The binder covers a patch of acyl carrier protein from Hyphomicrobiales that is made mostly of loops, where two prolines and a glycine lie among acidic side chains.

Target sequence: MSTSTTKLADIIREALELPDTYPADKLMYSETPGWDSLAHMRIVAAVEEHFNIMMELDDITDFSDYDKGRAILIRHGV

Starting nanobody: EVQLVESGGGLVQAGGSLRLSCVASGIQFSDHSMAWYRQPPGNERDWVATIRDDREYYADSVKGRFTVSRDNAKNTLYLQMNSLEPEDTATYYCWDGKHRIWGQGTLVTVSS

Here is the predicted structure of the unmutated complex.
Amino acid sequence: MSTSTTKLADIIREALELPDTYPADKLMYSETPGWDSLAHMRIVAAVEEHFNIMMELDDITDFSDYDKGRAILIRHGV
Amino acid sequence: EVQLVESGGGLVQAGGSLRLSCVASGIQFSDHSMAWYRQPPGNERDWVATIRDDREYYADSVKGRFTVSRDNAKNTLYLQMNSLEPEDTATYYCWDGKHRIWGQGTLVTVSS
């Protein structure tokens, strides 16, 4: 796994107060404990800050799980 | 020193009930995330239930059978387990999301 994908999972885990070993493939909006709309915007902000990107509205809406988050990062060249 | 200690595990027949407790020392519980995880023999540690901001979240495999709660005055997290099945056999761990610490675990064995 690339360093960017590893960091993405860590950002989500930390924001949701999850253990470092929580499976990345189970990180899903509205299914993972605590990942509600408020937490979602905190996650988006943390991703934007860390990767120095700006997510468009379509990106924010599309960011429904870890795999979608990776795709967003790829589209932004990170 | 911050520490979490689970208790209440043991041997129980299928269909039975157990209540697990997790008592914190060195910290005070608040509205932050507290959770139960379990590790079945030979498997990875799986999420069971979370309480955060007085909202409860459950893995699909335990919905309707398990209830998570906490008593902040007693610094205790609870897991009420009803209608237990052999597949619930595991070591159950308490997780404090704010302090990012685990308890040492309590073994639950459900016999058929």
């Amino acid at each position: 796994m690339s360093t960017s994908t590893t960091k993405l999972a860590d950002i989500i885990r930390e924001a949701l107060e999850l253990p470092d070993t929580y499976p990345a493939d189970k990180l899903m909006y509205s299914e993972t404990p605590g990942w509600d709309s408020l937490a979602h915007m905190r996650i988006v902000a943390a991703v934007e800050e860390h990767f120095n990107i700006m997510m468009e509205l379509d990106d924010i809406t599309d960011f429904s799980d870890y795999d979608k988050g990776r795709a967003i990062l790829i589209r932004h060249g990170v | 020193e911050v520490q979490l200690v689970e208790s209440g595990g043991g041997l129980v027949q299928a269909g039975g009930s157990l209540r697990l407790s997790c008592v914190a020392s060195g910290i005070q519980f608040s509205d932050h995330s507290m959770a139960w995880y379990r590790q079945p023999p030979g498997n990875e540690r799986d999420w069971v239930a979370t309480i955060r901001d007085d909202r409860e979240y459950y893995a699909d495999s335990v919905k309707g059978r398990f209830t998570v709660s906490r008593d902040n005055a007693k610094n205790t997290l609870y897991l009420q387990m009803n209608s237990l099945e052999p597949e619930d056999t595991a070591t159950y761990y308490c997780w404090d999301g704010k302090h990012r610490i685990w308890g040492q675990g309590t073994l639950v064995t459900v016999s058929s």

Every structure and binding outcome here comes from prediction, and none has been measured. Residues are numbered sequentially along each chain, not by an antibody scheme. All edits are to the binder, whose binding loops are CDR1, CDR2 and CDR3. Each mutant is made from the current lead, initially the starting nanobody, and compared with it.

Q: In CDR3, Trp95 hydrogen-bonds to the backbone of target Glu17 and rests against target Leu18 and Pro19, while Gly97 grazes that glutamate. What happens with phenylalanine in place of Trp95 and histidine in place of Gly97?

A: The mutant is expected to be a weaker binder. It has no reliable pose, so any reason is an inference: phenylalanine lacks tryptophan's hydrogen-bond donor, and histidine may crowd the loop.

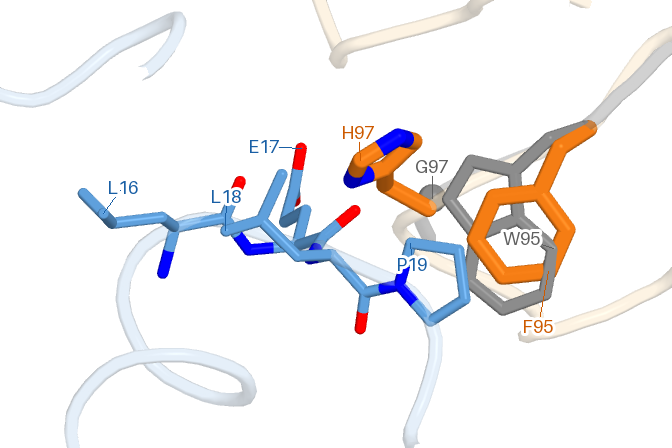
Phenylalanine 95 and histidine 97 near target Glu17 and Pro19, with old side chains gray, new ones orange and target residues blue. Each close-up shows one of several predicted models, with close polar atoms joined by dashes; some don't hold up in repeat predictions, and the text doesn't count them.

Q: Tyr57 in CDR2 lies against target Pro33. Arg100 in CDR3 forms a salt bridge with target Asp20 and a hydrogen bond to the backbone of target Leu18. What about tryptophan in place of Tyr57 and leucine in place of Arg100?

A: A weaker binder is expected, and its placement is uncertain. Leucine can make neither of arginine's polar contacts, which may explain the loss.

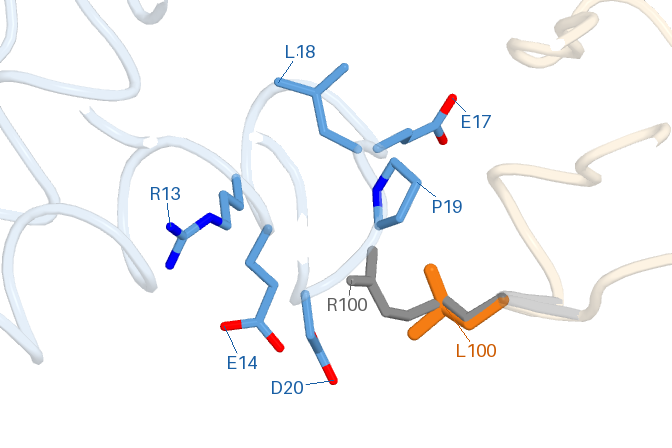
Leucine in place of Arg100, near target Leu18 and Asp20.

Q: Arg52 in CDR2 sits near another positive charge, target Arg42. How does glutamine in place of Arg52 fare, together with aspartate in place of Tyr57, which touches target Pro33?

A: This pair is expected to bind more weakly, with no dependable pose. Any relief from repulsion may be outweighed by trading a ring for an acid beside an acidic surface.

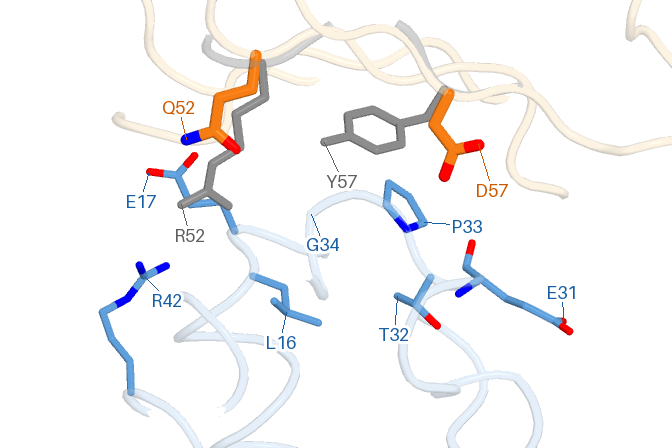
Glutamine 52 and aspartate 57 near target Pro33 and Arg42.

Q: Gly97 brushes target Glu17, and Arg100 pairs with target Asp20. What follows from leucine in place of Gly97 and isoleucine in place of Arg100?

A: Predicted binding weakens, and no contacts can be trusted. Two hydrocarbon side chains probably suit this charged stretch poorly.

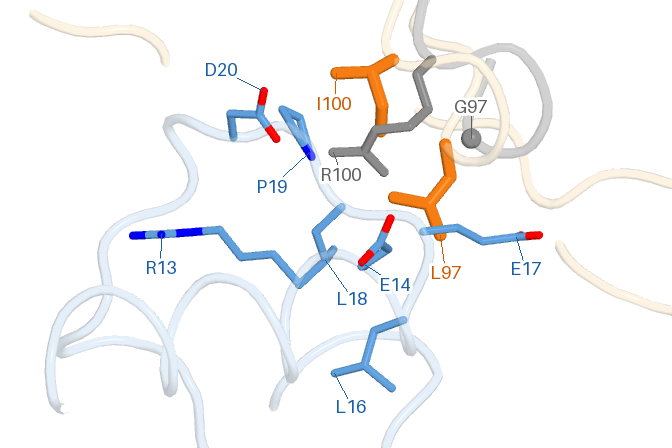
Leucine 97 and isoleucine 100 near target Glu17 and Asp20.

Q: Ser33 in CDR1 meets target Glu17 through packing and a backbone hydrogen bond, and Arg52 neighbours target Arg42. What of tyrosine in place of Ser33 and asparagine in place of Arg52?

A: The result is expected to be a weaker binder. Its pose is unresolved, but tyrosine may be too large for the space serine fills.

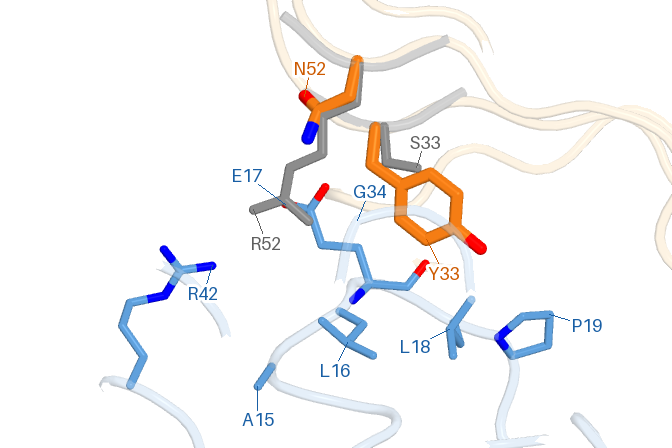
Tyrosine 33 and asparagine 52 near target Glu17 and Arg42.

Q: Consider arginine in place of Gly97, beside target Glu17, and tyrosine in place of Arg100, the partner of target Leu18 and Asp20. How does binding respond?

A: It is expected to weaken, and no clear docking emerges. An arginine elsewhere in the loop apparently cannot stand in for the original, suggesting that geometry matters as well as charge.

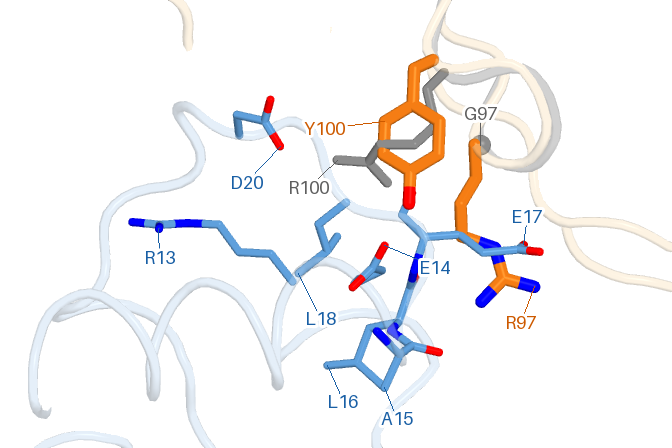
Arginine 97 and tyrosine 100 near target Glu17 and Asp20.

Q: Arg52 lies close to target Arg42, and Tyr57 covers target Pro33. What comes of phenylalanine in place of Arg52 and tryptophan in place of Tyr57?

A: This mutant is expected to be a stronger binder and becomes the current lead. Phe52 settles against target Glu17 and Gly34, while Trp57 spans target Pro33 and Gly34. Removing a repulsion and laying broad rings over the loop probably both help, though neither edit is tested alone.

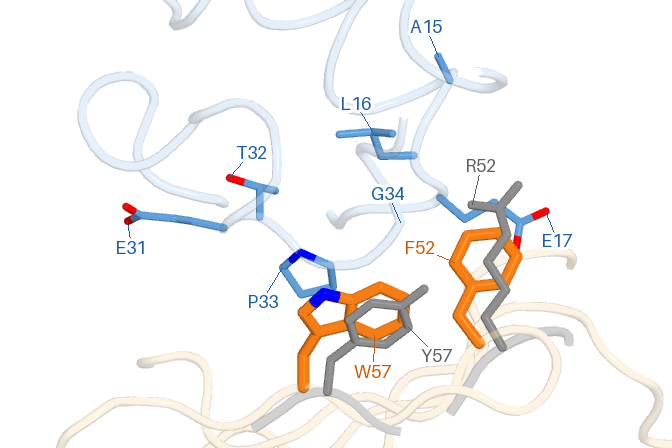
Phenylalanine 52 and tryptophan 57 near target Glu17, Pro33 and Gly34.

Q: Gly97 still skims target Glu17, and Arg100 still holds target Leu18 and Asp20. What happens with asparagine in place of Gly97 and leucine in place of Arg100?

A: A much weaker binder is expected, without a credible pose. The new CDR2 rings seemingly cannot make up for disrupting CDR3's polar contacts.

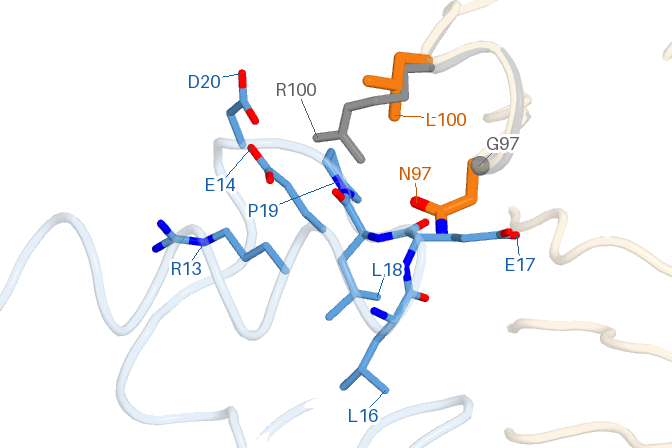
Asparagine 97 and leucine 100 near target Glu17 and Asp20.

Q: Trp57 covers target Pro33 and Gly34, while Arg100 bridges to target Asp20. How about glutamine in place of Trp57 and isoleucine in place of Arg100?

A: Expected binding falls sharply, and the nanobody cannot be placed reliably. The edits plausibly remove a grip on each of the two target loop segments.

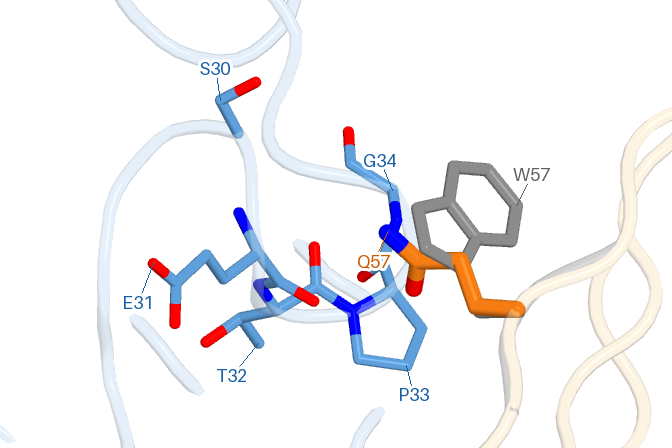
Glutamine in place of Trp57, near target Pro33 and Gly34.

Q: Phe52 presses on target Glu17 and Gly34, and Gly97 just reaches the same glutamate. What do serine in place of Phe52 and proline in place of Gly97 do?

A: They are expected to give a far weaker binder. The pose is uncertain, but serine likely gives up the ring's packing, and proline may distort CDR3.

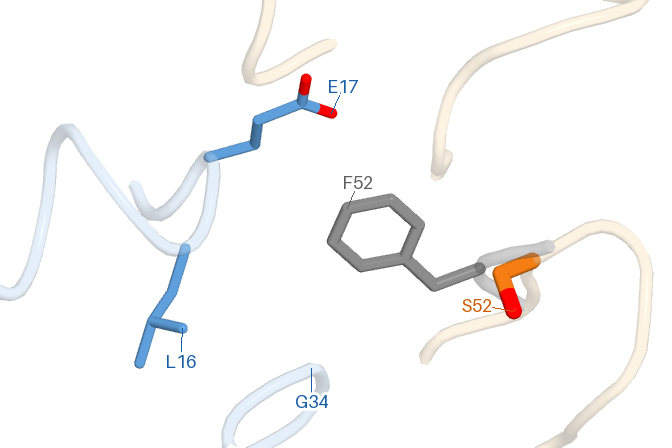
Serine in place of Phe52, near target Leu16, Glu17 and Gly34.

Q: Met34 in CDR1 makes no lasting contact with the target. What is the effect of valine in place of Met34?

A: The mutant is expected to be a much stronger binder and takes over as the current lead. Val34 has no consistent target contact either, but Phe52 now also reaches target Leu16, and Trp57 reaches target Thr32. This position usually points into a nanobody's core, so the shorter, branched side chain may shift how the loops sit.

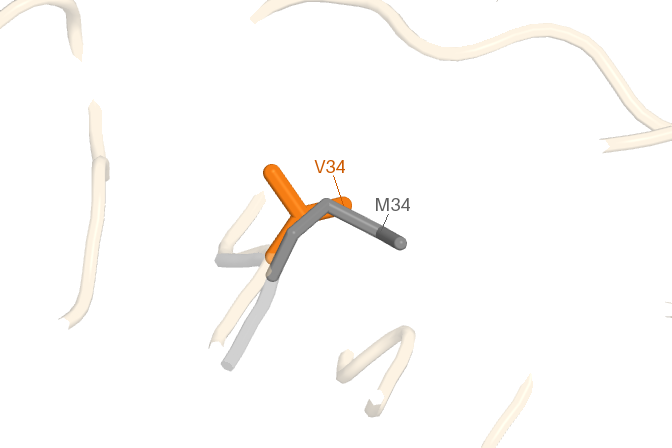
Valine in place of Met34, with no target residue close enough to draw.

Q: Phe52 now touches target Leu16, Glu17 and Gly34, and Arg100 pairs with target Asp20. What about leucine in place of Phe52 and glutamate in place of Arg100?

A: Far weaker binding is predicted, with no settled pose. Glutamate probably repels target Asp20, and leucine may fit less well than a flat ring.

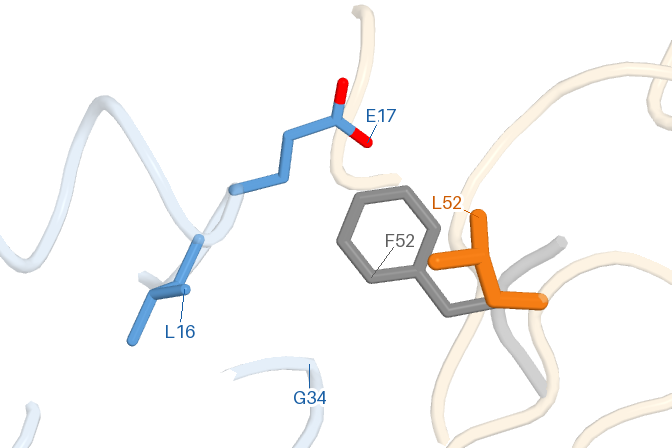
Leucine in place of Phe52, near target Leu16, Glu17 and Gly34.

Q: Target Glu17 meets Phe52 closely and Gly97 only lightly. What follows from valine in place of Phe52 and histidine in place of Gly97?

A: This is expected to be a much weaker binder, and its contacts are unclear. Valine may be too short to span the phenylalanine's patch, and histidine may not fit where glycine does.

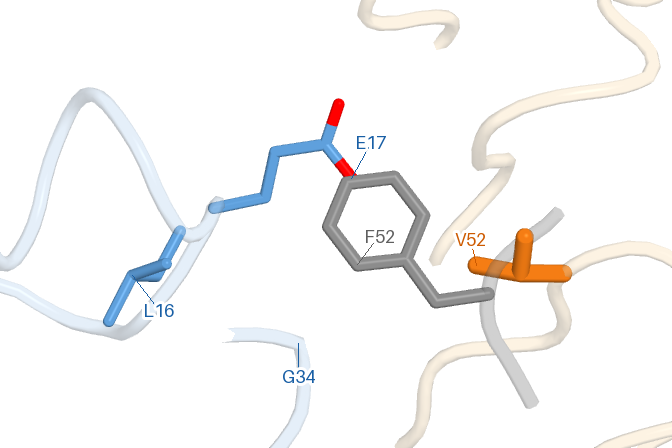
Valine in place of Phe52, near target Leu16, Glu17 and Gly34.

Q: In CDR1, His32 grazes target Glu17, with which Ser33 makes a backbone hydrogen bond. How do tyrosine in place of His32 and glutamate in place of Ser33 fare?

A: Binding is expected to be much weaker. No trustworthy pose results, but setting an acid against target Glu17 is a likely cost.

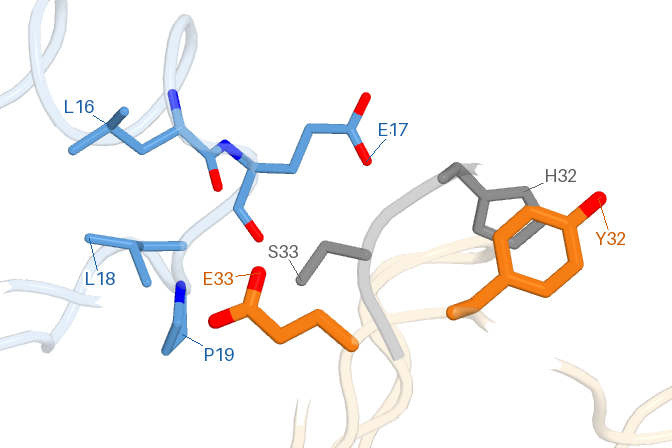
Tyrosine 32 and glutamate 33 near target Leu16 through Pro19.

Q: Neither Asp53 nor Glu56 in CDR2 touches the target consistently. What happens with glycine in place of Asp53 and leucine in place of Glu56?

A: A stronger binder is expected, and both edits join the current lead. Neither new residue makes a lasting target contact, so direct contacts do not explain the gain. Shedding two negative charges may ease the approach to an acidic surface.

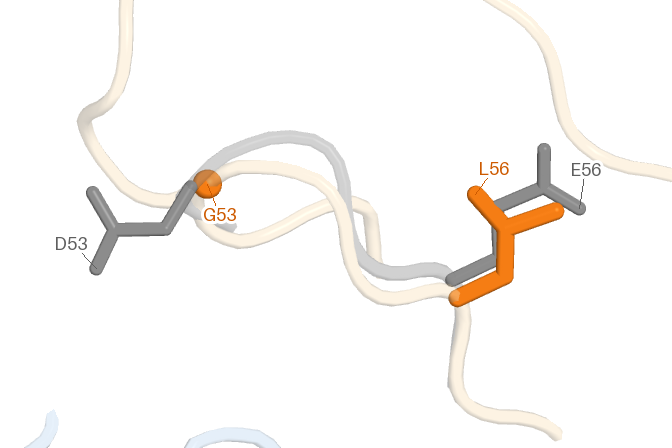
Glycine 53 and leucine 56, with no target residue close enough to draw.

Q: Gly97 brushes target Glu17, while Arg100 engages target Asp20 and the backbone of target Leu18. What of phenylalanine in place of Gly97 and lysine in place of Arg100?

A: The mutant is expected to be a far weaker binder and lacks a reliable pose. Lysine keeps the charge but may not bridge both partners as arginine's forked tip does, or the phenylalanine may simply crowd the loop.

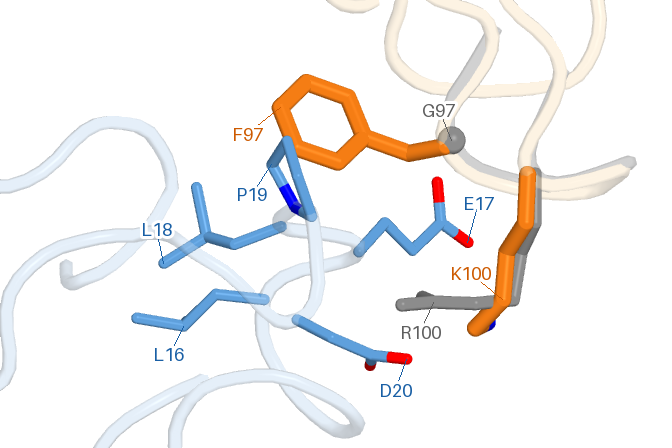
Phenylalanine 97 and lysine 100 near target Glu17, Leu18 and Asp20.

The best design overall carries Val34, Phe52, Gly53, Leu56 and Trp57, and is expected to be a much stronger binder than the starting nanobody.

Final sequence: EVQLVESGGGLVQAGGSLRLSCVASGIQFSDHSVAWYRQPPGNERDWVATIFGDRLWYADSVKGRFTVSRDNAKNTLYLQMNSLEPEDTATYYCWDGKHRIWGQGTLVTVSS

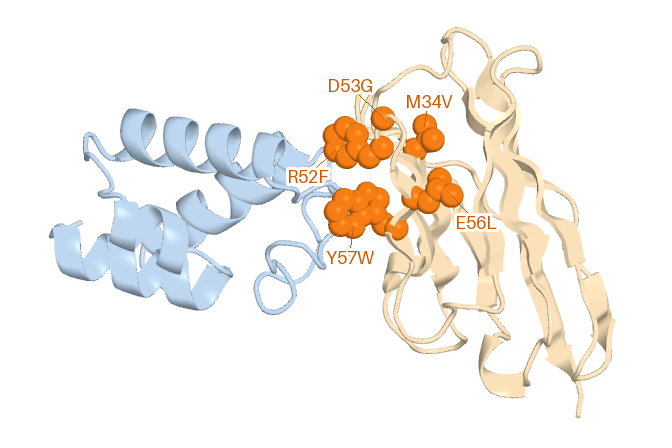
The whole final complex, with the target pale blue, the binder pale orange and side chains that differ from the start as orange spheres.

The final interface is modelled with confidence, and the predictions favor aromatic rings over the target's loops. Phe52 covers target Leu16, Glu17 and Gly34, and Trp57 lies along target Glu31 through Gly34. The binder's Tyr37, Trp95 and Trp102 gather around target Pro19, while its Trp47 and Thr50 meet target Pro33.

They also favor well-placed polar groups: Ser33 and Trp95 hydrogen-bond with target Glu17, Arg100 holds target Leu18 and Asp20, and the binder's Arg55 forms a salt bridge with target Asp36. Away from direct contact, they prefer valine at binder position 34 and a less acidic CDR2.

The predictions argue against replacing Arg100 or Gly97, enlarging Ser33, giving up the rings at 52 and 57, or adding acids to the binding face. Those edits always come paired with another, so the cost of each alone remains uncertain.